The binder, an antibody Fv, covered a largely helical surface of a DUF982 domain-containing protein from Hyphomicrobiales, where leucines, a valine and a tryptophan lay among charged and polar residues.

Target sequence: MWFQPPVSVMTDKPGLSISISSVERAAEQLLTWQESGPKWRLAVAACLDALGGKGTPDQARAAFVDAAKECGMWLGG

Starting design: VH: QVQLVQSGAEVKKPGSSVKVSCKASGGSFGVLRISWVRQAPGQGLEYLGYILPNADVARYNQKFKGRVTITADKSTSTAYMELSSLRSEDTAVYYCARGVYRRDDYSDMEYWGQGTMVTVSS VL: DVVMTQSPLSLPVTLGQPASISCRSSQSINEEFLFSFLYWFQQRPGQSPRRLIYKVSNRDSGVPDRFSGSGSGTDFTLKISRVEAEDVGVYYCMQSDLTTSTFGQGTKLEIK

Here is the predicted structure of the unmutated complex.
């Protein structure tokens, strides 16, 4: 499930970033972070809803951006 | 030491519901994936669904469409599986199993509960 | 939906001889996508399932080294180099990802 524009986020390696362009990759990234803040929980739900046909890729993307900002990992997009 | 302790055996009539508990001890409950799996007598393992307690998000095997509800209570480190509209073919041992959904420690169904026998009979 | 198919479903083996169990998935298992992995479980008579192998080839703690897992894509294998009496039971493969988990039908290993 693709979305645009891609979301750029930090990795745990300084100076390295990744570009996320799909709900599937966003969901994997969220579960790797294991943050328990309110935006993170909403993003996990939104991604899984989209993968299950209950939500849209754009809803998942927006929630993922909010989660990335919450945990300080957002770089652009 | 990680332990999953399930509630006791139940006998139910068709059309009723059953709710099985699974208390997890040892480790951090929130980072777990708690899965539910059943096994009818003499049959194989059948996946029901899971919950991520930190996210409070549950997902289900589509075969059970609307009959299974999985919840968790973080304050008691307990997960629950409720199966409604019971039929005789729902007679099975119901297991909970835990995995870890944590960075660099991800795996599934590492530890299993002792099982809960649910018998559905008229 | 992923379908996991095991072969054989019944496996009589002489003590001390090797055993091999095949597992095939209807879709390729790509470990870099949705945390999609292949697992093996053992269920001894009257017991809960026990995880033997995680992520295709990694033995869990306490699992004897006579057990090994291998494979990629759609084809996976569990091997027992020398079957012992305590190995009697049913063996299941499982594919698991972020959205669901799917078991094979099971392979009943018996000593003949």
């Amino acid at each position: 499930m693709w979305f645009q524009p891609p979301v750029s986020v930090m990795t745990d390696k300084p100076g390295l970033s990744i570009s996320i362009s799909s709900v599937e990759r966003a969901a994997e990234q969220l579960l790797t972070w294991q943050e328990s803040g309110p935006k993170w929980r909403l993003a996990v739900a939104a991604c899984l809803d989209a993968l299950g046909g209950k939500g849209t890729p754009d809803q998942a993307r927006a929630a993922f951006v909010d989660a990335a900002k919450e945990c300080g990992m957002w770089l652009g997009g | 030491q990680v332990q999953l302790v399930q509630s006791g055996a139940e006998v139910k009539k068709p059309g009723s519901s059953v709710k099985v508990s699974c208390k997890a001890s040892g480790g951090s409950f929130g980072v777990l994936r708690i899965s539910w799996v059943r096994q009818a007598p003499g049959q194989g393992l059948e996946y029901l669904g899971y919950i991520l307690p930190n996210a409070d998000v549950a997902r289900y095997n589509q075969k059970f469409k609307g009959r299974v509800t999985i919840t968790a209570d973080k304050s008691t480190s307990t997960a629950y599986m409720e199966l409604s509209s019971l039929r005789s073919e729902d007679t099975a041992v119901y297991y909970c199993a835990r995995g870890v959904y944590r960075r660099d420690d991800y795996s599934d169904m590492e530890y299993w509960g002792q099982g809960t026998m649910v018998t559905v009979s008229s | 939906d992923v379908v996991m198919t095991q072969s054989p479903l019944s496996l009589p083996v002489t003590l001390g001889q090797p055993a091999s169990i095949s597992c095939r998935s209807s879709q390729s298992i790509n470990e870099e996508f949705l945390f999609s992995f292949l697992y093996w479980f053992q269920q001894r008579p009257g017991q809960s399932p026990r995880r033997l192998i995680y992520k295709v080839s990694n033995r869990d703690s306490g699992v004897p080294d006579r057990f090994s897992g291998s494979g990629s894509g759609t084809d996976f294998t569990l091997k027992i180099s020398r079957v012992e009496a305590e190995d009697v039971g049913v063996y299941y493969c499982m594919q698991s990802d972020l959205t669901t988990s799917t078991f094979g039908q099971g392979t009943k290993l018996e000593i003949k």

Every structure here, like every gain, loss or tie, was a computational estimate rather than a measurement. Numbering is sequential along each chain, and binder residues carry VH or VL, while unprefixed residues belong to the target.

The first candidate combined VH V31→Y, VH Y101→T, VH R102→T and VL F33→D. The valine and arginine had grazed Q34, the tyrosine had rested on L31, and the phenylalanine on R25. These mutations seemed unfavorable to predicted binding and were dropped. VH Y31 hydrogen-bonded to the Q34 backbone, but VH T101 hardly reached L31, and VL D33 left R25 for the edge of E28. Trading a ring for an acid beside a glutamate may have contributed.

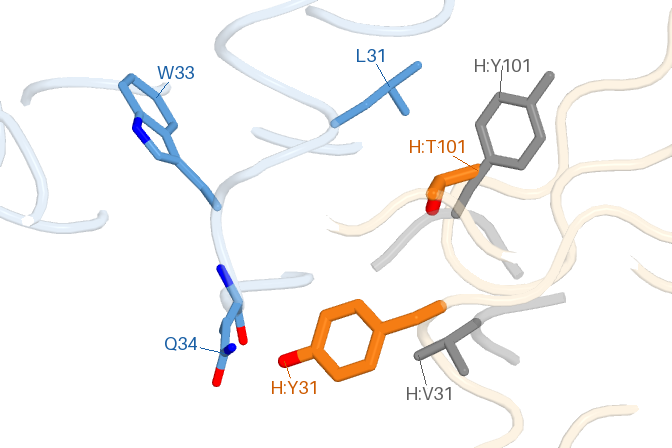
VH V31→Y and VH Y101→T near L31, W33 and Q34, with old side chains gray, new ones orange and target residues blue. Dashes in these pictures mark polar contacts in a single prediction; the text follows the consensus of the predictions, so the two can differ.

VH V31→I was paired with VL L98→R. The valine had lain near Q34, and the leucine had brushed A27, E28, L31 and L48. Modeling suggested that the binder lost much of its affinity, and no reliable pose emerged. A long, charged side chain plausibly suited the leucine's mostly nonpolar surroundings poorly.

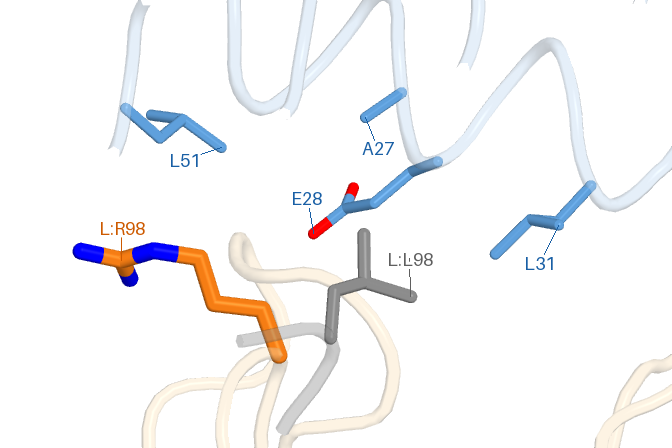
VL L98→R among A27, E28, L31 and L51.

Another candidate carried VH L52→K, VH V57→Y, VH R59→Y and VL L98→K. Both leucines had lain near L31 and L48, and the valine against A45 and L48. The arginine had touched L48, hydrogen-bonded to the A45 backbone and formed a salt bridge with D49. Under these mutations, predicted affinity fell steeply. The binder could not be placed with confidence, perhaps because two lysines were costly to bury against leucines.

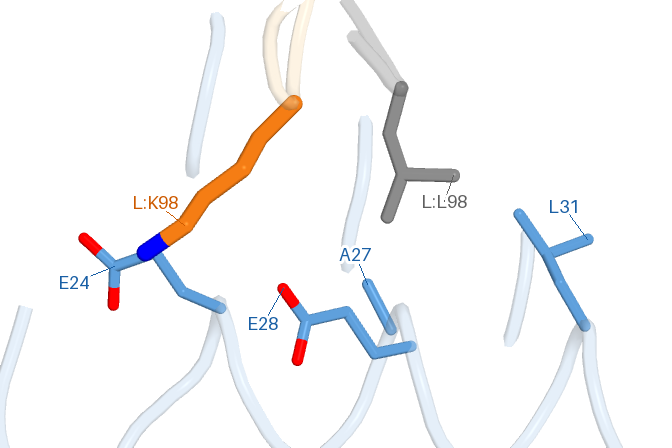
VL L98→K near E24, A27, E28 and L31, with the candidate laid onto the earlier pose.

VH R59→Y and VH R103→W replaced arginines that had formed salt bridges with D49 and D12, respectively. Computed engagement of the target waned sharply, leaving no trustworthy structure. Lost charge pairing or added aromatic bulk could have been responsible.

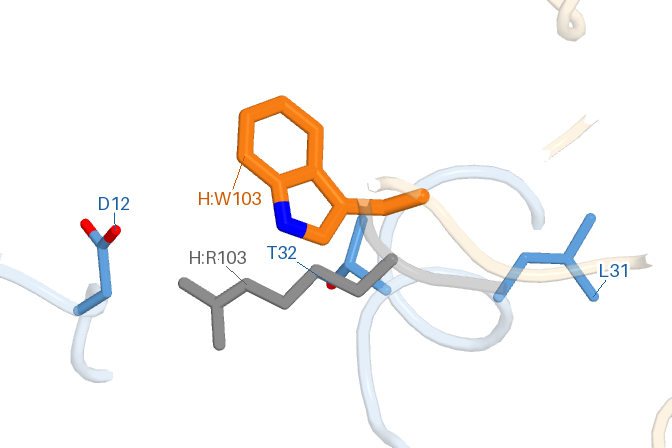
VH R103→W beside D12, L31 and T32.

VH R102→P, VL F33→P and VL L34→G came next. The arginine had skimmed Q34, the phenylalanine had leaned on R25, and the leucine had met E28 through both packing and a backbone hydrogen bond. Predicted association was strongly disfavored relative to the working design, still the starting sequence. The pose was uncertain, but proline restricts a backbone and glycine loosens it, so the loops may have changed shape.

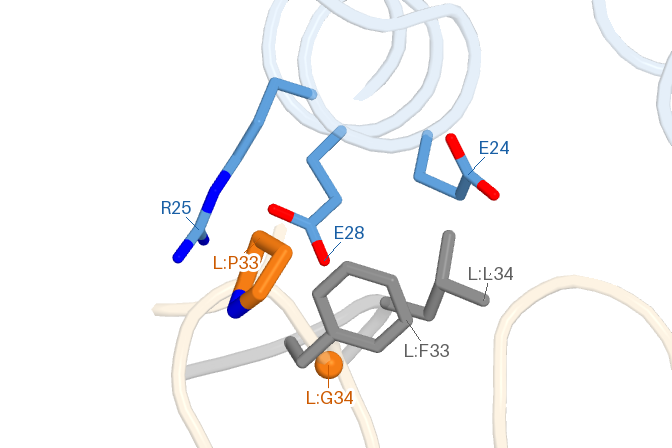
VL F33→P and VL L34→G near E24, R25 and E28, with the candidate laid onto the earlier pose.

VH F29→R altered a residue with no lasting target contact, while VH Y101→N removed a ring from L31. The pair appeared favorable to predicted binding and entered the working design. VH R29 made no steady contact either, VH N101 lightly touched L31, T32 and Q34, and VH L32 settled against L31. These contacts did not clearly explain the gain, and neither mutation could be credited alone.

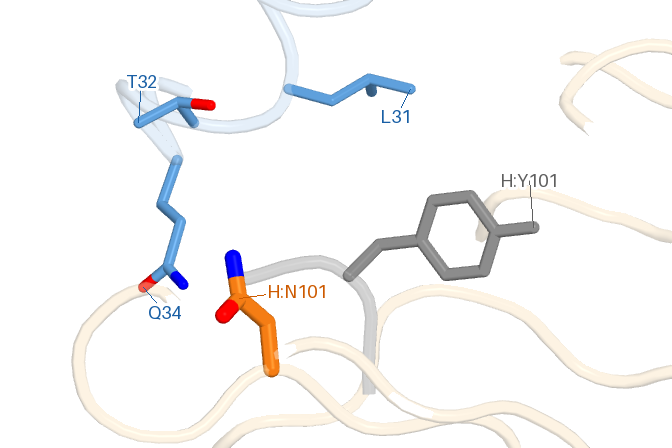
VH Y101→N near L31, T32 and Q34, with the old binder laid onto the new pose.

VL F35→N and VL L98→Q put amides in place of a phenylalanine lying on E28 and L31 and a leucine now resting on A27. Modeling indicated a large loss of affinity and gave no dependable pose. The polar replacements probably covered the nonpolar part of this helix less well.

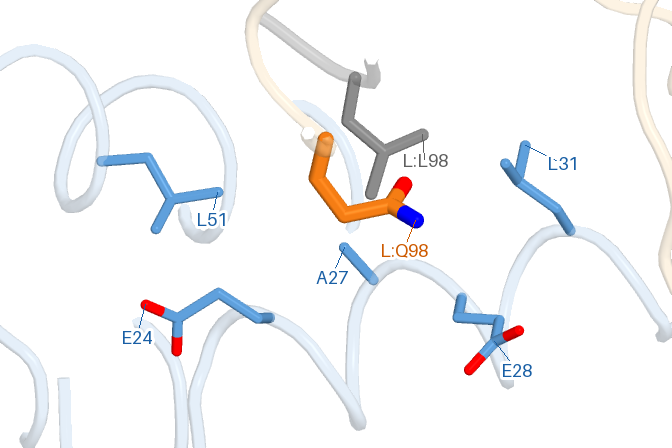
VL L98→Q among E24, A27, E28, L31 and L51.

VH N101→F was tested alone, replacing the asparagine that had brushed L31, T32 and Q34. Under this mutation, computed affinity moved upward, and it was kept. The ring took over from VH L32 against L31, while VL L98 also gained contact with L31, VH V31 with W40, and VL L34 with E24. A nonpolar ring likely covered the target leucine better than a small amide could.

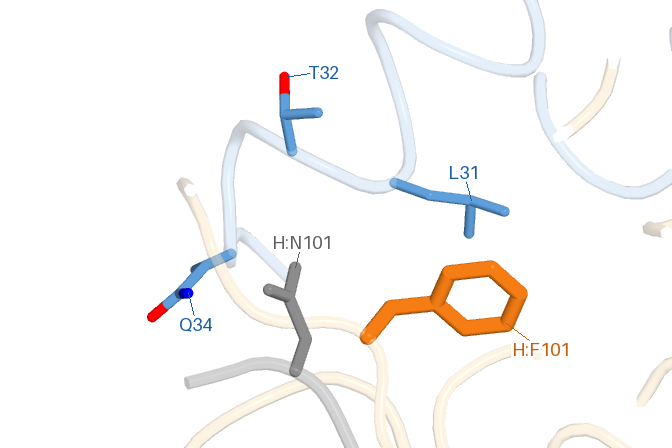
VH N101→F beside L31, T32 and Q34.

The next candidate joined VH G30→S, VH N54→R and VL L34→V. The glycine had grazed Q34, the asparagine had sat on W40, and the leucine had touched E24 while making a backbone hydrogen bond to E28. Predicted engagement persisted essentially unchanged, so the working design stood. VH R54 stayed on W40 and hydrogen-bonded to S36 and the backbones of W33 and Q34. VL V34 lay against E28, but its loop lost backbone bonds to R25 and E28, possibly canceling any benefit.

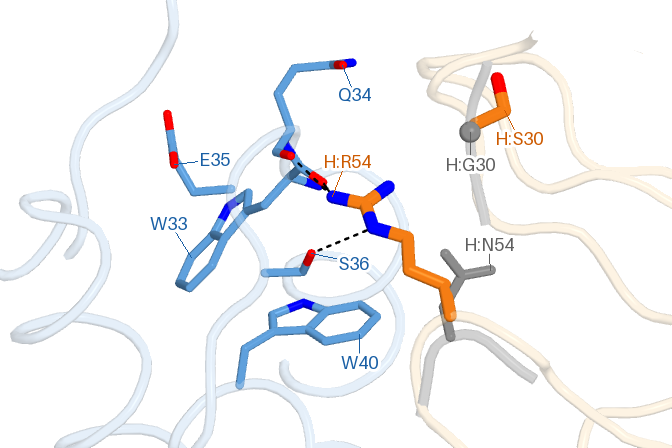
VH N54→R and VH G30→S near W33, Q34, S36 and W40.

VH N54→Q, VL F33→Y and VL F37→N changed, respectively, a contact with W40, a contact with E24 and a residue without a steady target partner. For this binder, modeled association was favored over the working design, and all three were carried forward. VH Q54 remained on W40, VL Y33 spanned E24 and R25, and VL N37 still had no partner. Tyrosine can lie along the stems of charged side chains while tolerating their polar tips, which may have helped, although its effect was not isolated.

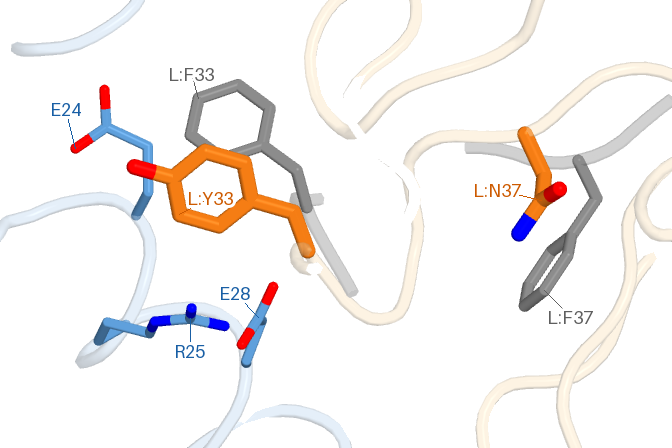
VL F33→Y and VL F37→N shown with E24, R25 and E28.

VH V31→M, VH R102→Y and VL Y33→A followed. The valine had nestled against L31 and W40, the arginine had skirted T32 and Q34, and the tyrosine had covered E24 and R25. In the working design, the set seemed unfavorable to predicted binding. VH M31 kept both contacts and VH Y102 only grazed Q34, but VL A33 lost E24 and R25, and VH Q54 slipped off W40. The missing VL ring was a likely contributor.

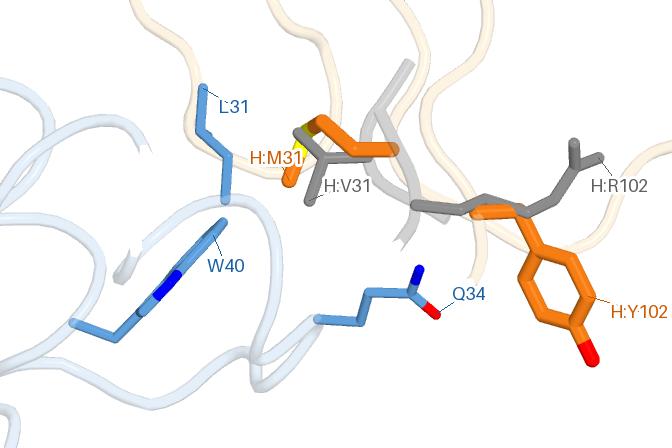
VH V31→M and VH R102→Y near L31, Q34 and W40.

Another candidate combined VH L52→I, VH Q54→N, VL E32→G and VL L34→I. VH L52 had loosely bordered L31, V44 and L48, the glutamine had touched W40, and the VL residues had made backbone hydrogen bonds to R25 and E28. Modeling suggested that the binder retained its affinity, and the set was not adopted. Those contacts all survived, presumably because three swaps were conservative and a backbone bond needs no particular side chain.

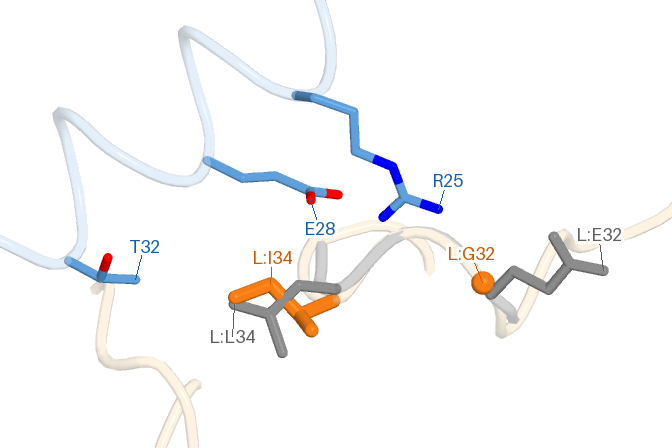
VL L34→I and VL E32→G beside R25, E28 and T32.

VH L52→I and VL E32→G were then tried with VH R59→V and VH D104→Y. The leucine had bordered L31, V44 and L48, and the glutamate's backbone had bonded to R25. The arginine had engaged A45, L48 and D49, whereas the aspartate had no stable contact. Under these mutations, predicted affinity rose, and all four joined the working design.

VH V59 kept only L48, VH Y104 hydrogen-bonded to D12, and neighboring VH R103 gained a hydrogen bond and packing with T32. The D49 salt bridge was thus dispensable in this setting. Because the isoleucine and glycine preserved existing contacts and had appeared in a neutral candidate, the gain more likely came from the other two, perhaps through replacing an acid near D12 with a hydrogen-bond donor.

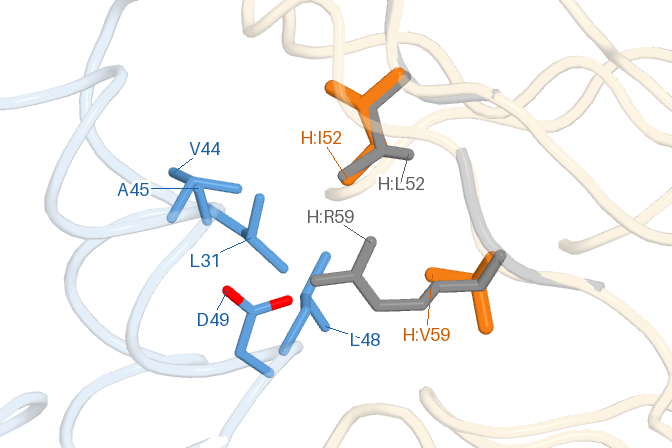
VH R59→V and VH L52→I near L31, V44, A45, L48 and D49.

VL Y33→H, on its own, exchanged the ring lying across E24 and R25. Computed engagement held about steady, and the tyrosine stayed. Histidine only brushed E24, R25 and E28, suggesting that a smaller ring sufficed and close packing was not essential here.

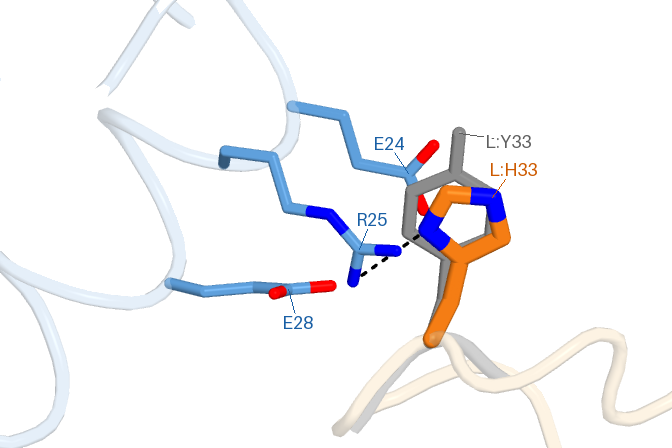
VL Y33→H beside E24, R25 and E28.

VH V57→E, VH F101→I, VL L34→N and VL T99→Y came together. The valine had contacted A45 and L48, the phenylalanine L31, the leucine E28, and the threonine L51. Predicted association was heavily disfavored relative to the working design. VH E57 brought a negative charge close to D49, and VL N34 lost the backbone bond and packing with E28. Repulsion and a loosened loop probably outweighed new hydrogen bonds from the VH I101 backbone to Q34 and from VL Y99 to E24.

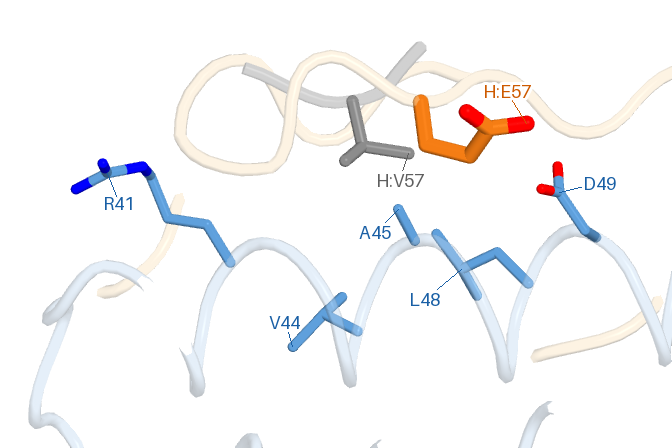
VH V57→E among R41, V44, A45, L48 and D49.

VH Q54→N, VH A55→P and VH V57→I altered a loop that had covered W40, V44, A45 and L48, while VL T99→L changed a contact with L51. The combination appeared highly unfavorable to modeled binding. VH N54 scarcely reached W40, VH P55 met W40 and R41, VH I57 traded A45 for V44, and VH V59 lost L48, though VL L99 kept L51. Since asparagine had been tolerated before, proline or the bulkier isoleucine may have displaced the loop.

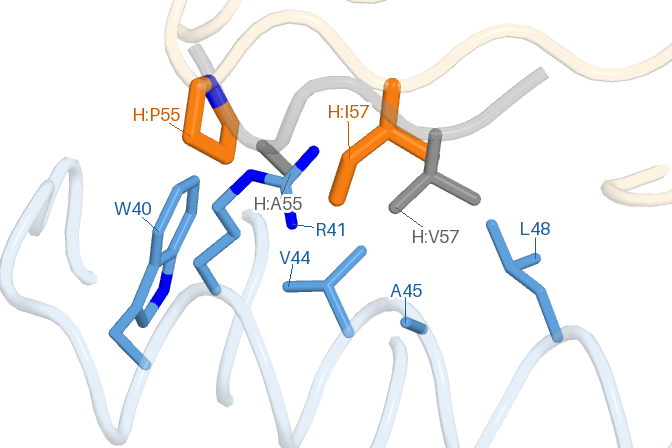
VH V57→I and VH A55→P along W40, R41, V44, A45 and L48.

VH A55→M, VL L98→F and VL T99→E replaced an alanine against W40 and V44, a leucine among L31, L48 and L51, and a threonine on L51. Modeling pointed to a severe loss of affinity, with no credible pose to inspect. Larger side chains may have crowded these sites, and glutamate was probably a poor partner for L51.

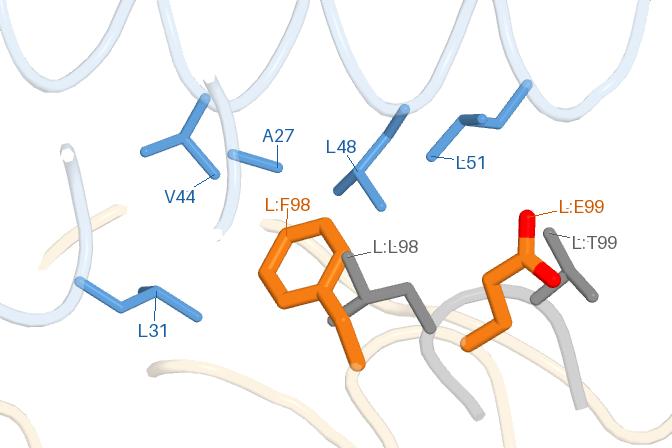
VL L98→F and VL T99→E near A27, L31, V44, L48 and L51.

The surviving working design was the best overall and was predicted to bind far better than the start. It carried VH F29→R, VH L52→I, VH N54→Q, VH R59→V, VH Y101→F, VH D104→Y, VL E32→G, VL F33→Y and VL F37→N.

Final design: VH: QVQLVQSGAEVKKPGSSVKVSCKASGGSRGVLRISWVRQAPGQGLEYLGYIIPQADVAVYNQKFKGRVTITADKSTSTAYMELSSLRSEDTAVYYCARGVFRRYDYSDMEYWGQGTMVTVSS VL: DVVMTQSPLSLPVTLGQPASISCRSSQSINEGYLFSNLYWFQQRPGQSPRRLIYKVSNRDSGVPDRFSGSGSGTDFTLKISRVEAEDVGVYYCMQSDLTTSTFGQGTKLEIK

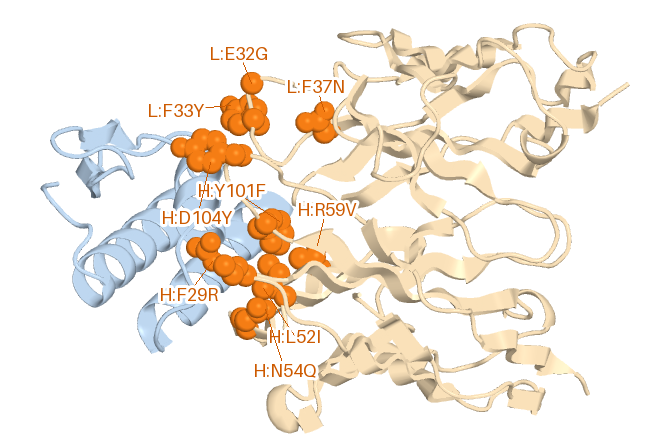
The final complex, with the target pale blue, the binder pale orange and side chains differing from the start as orange spheres.

The predictions favored well-fitted nonpolar cover for L31, W40, V44, L48 and L51. VH F101, the only gain traced to a single mutation, joined VH V31, VL F35 and VL L98 around L31, while compact side chains at VH A55, VH V57, VH V59 and VL T99 followed the helix from W40 to L51. At the polar rim, the preferred designs had a ring at VL 33, a branched aliphatic residue at VL 34, and hydrogen-bond donors at VH R103 and VH Y104 facing Q29, T32 and D12.

What to avoid was less certain, because those mutations came in groups. Every candidate that replaced VL L98, whether with a charged, polar or aromatic residue, fared far worse. The predictions also disfavored sets that put an acid near D49 or E28, added bulk at VH 55, VH 57 or VH 59, or introduced proline into a contacting loop. They favored extra hydrogen bonds only when the nonpolar fit was preserved as well.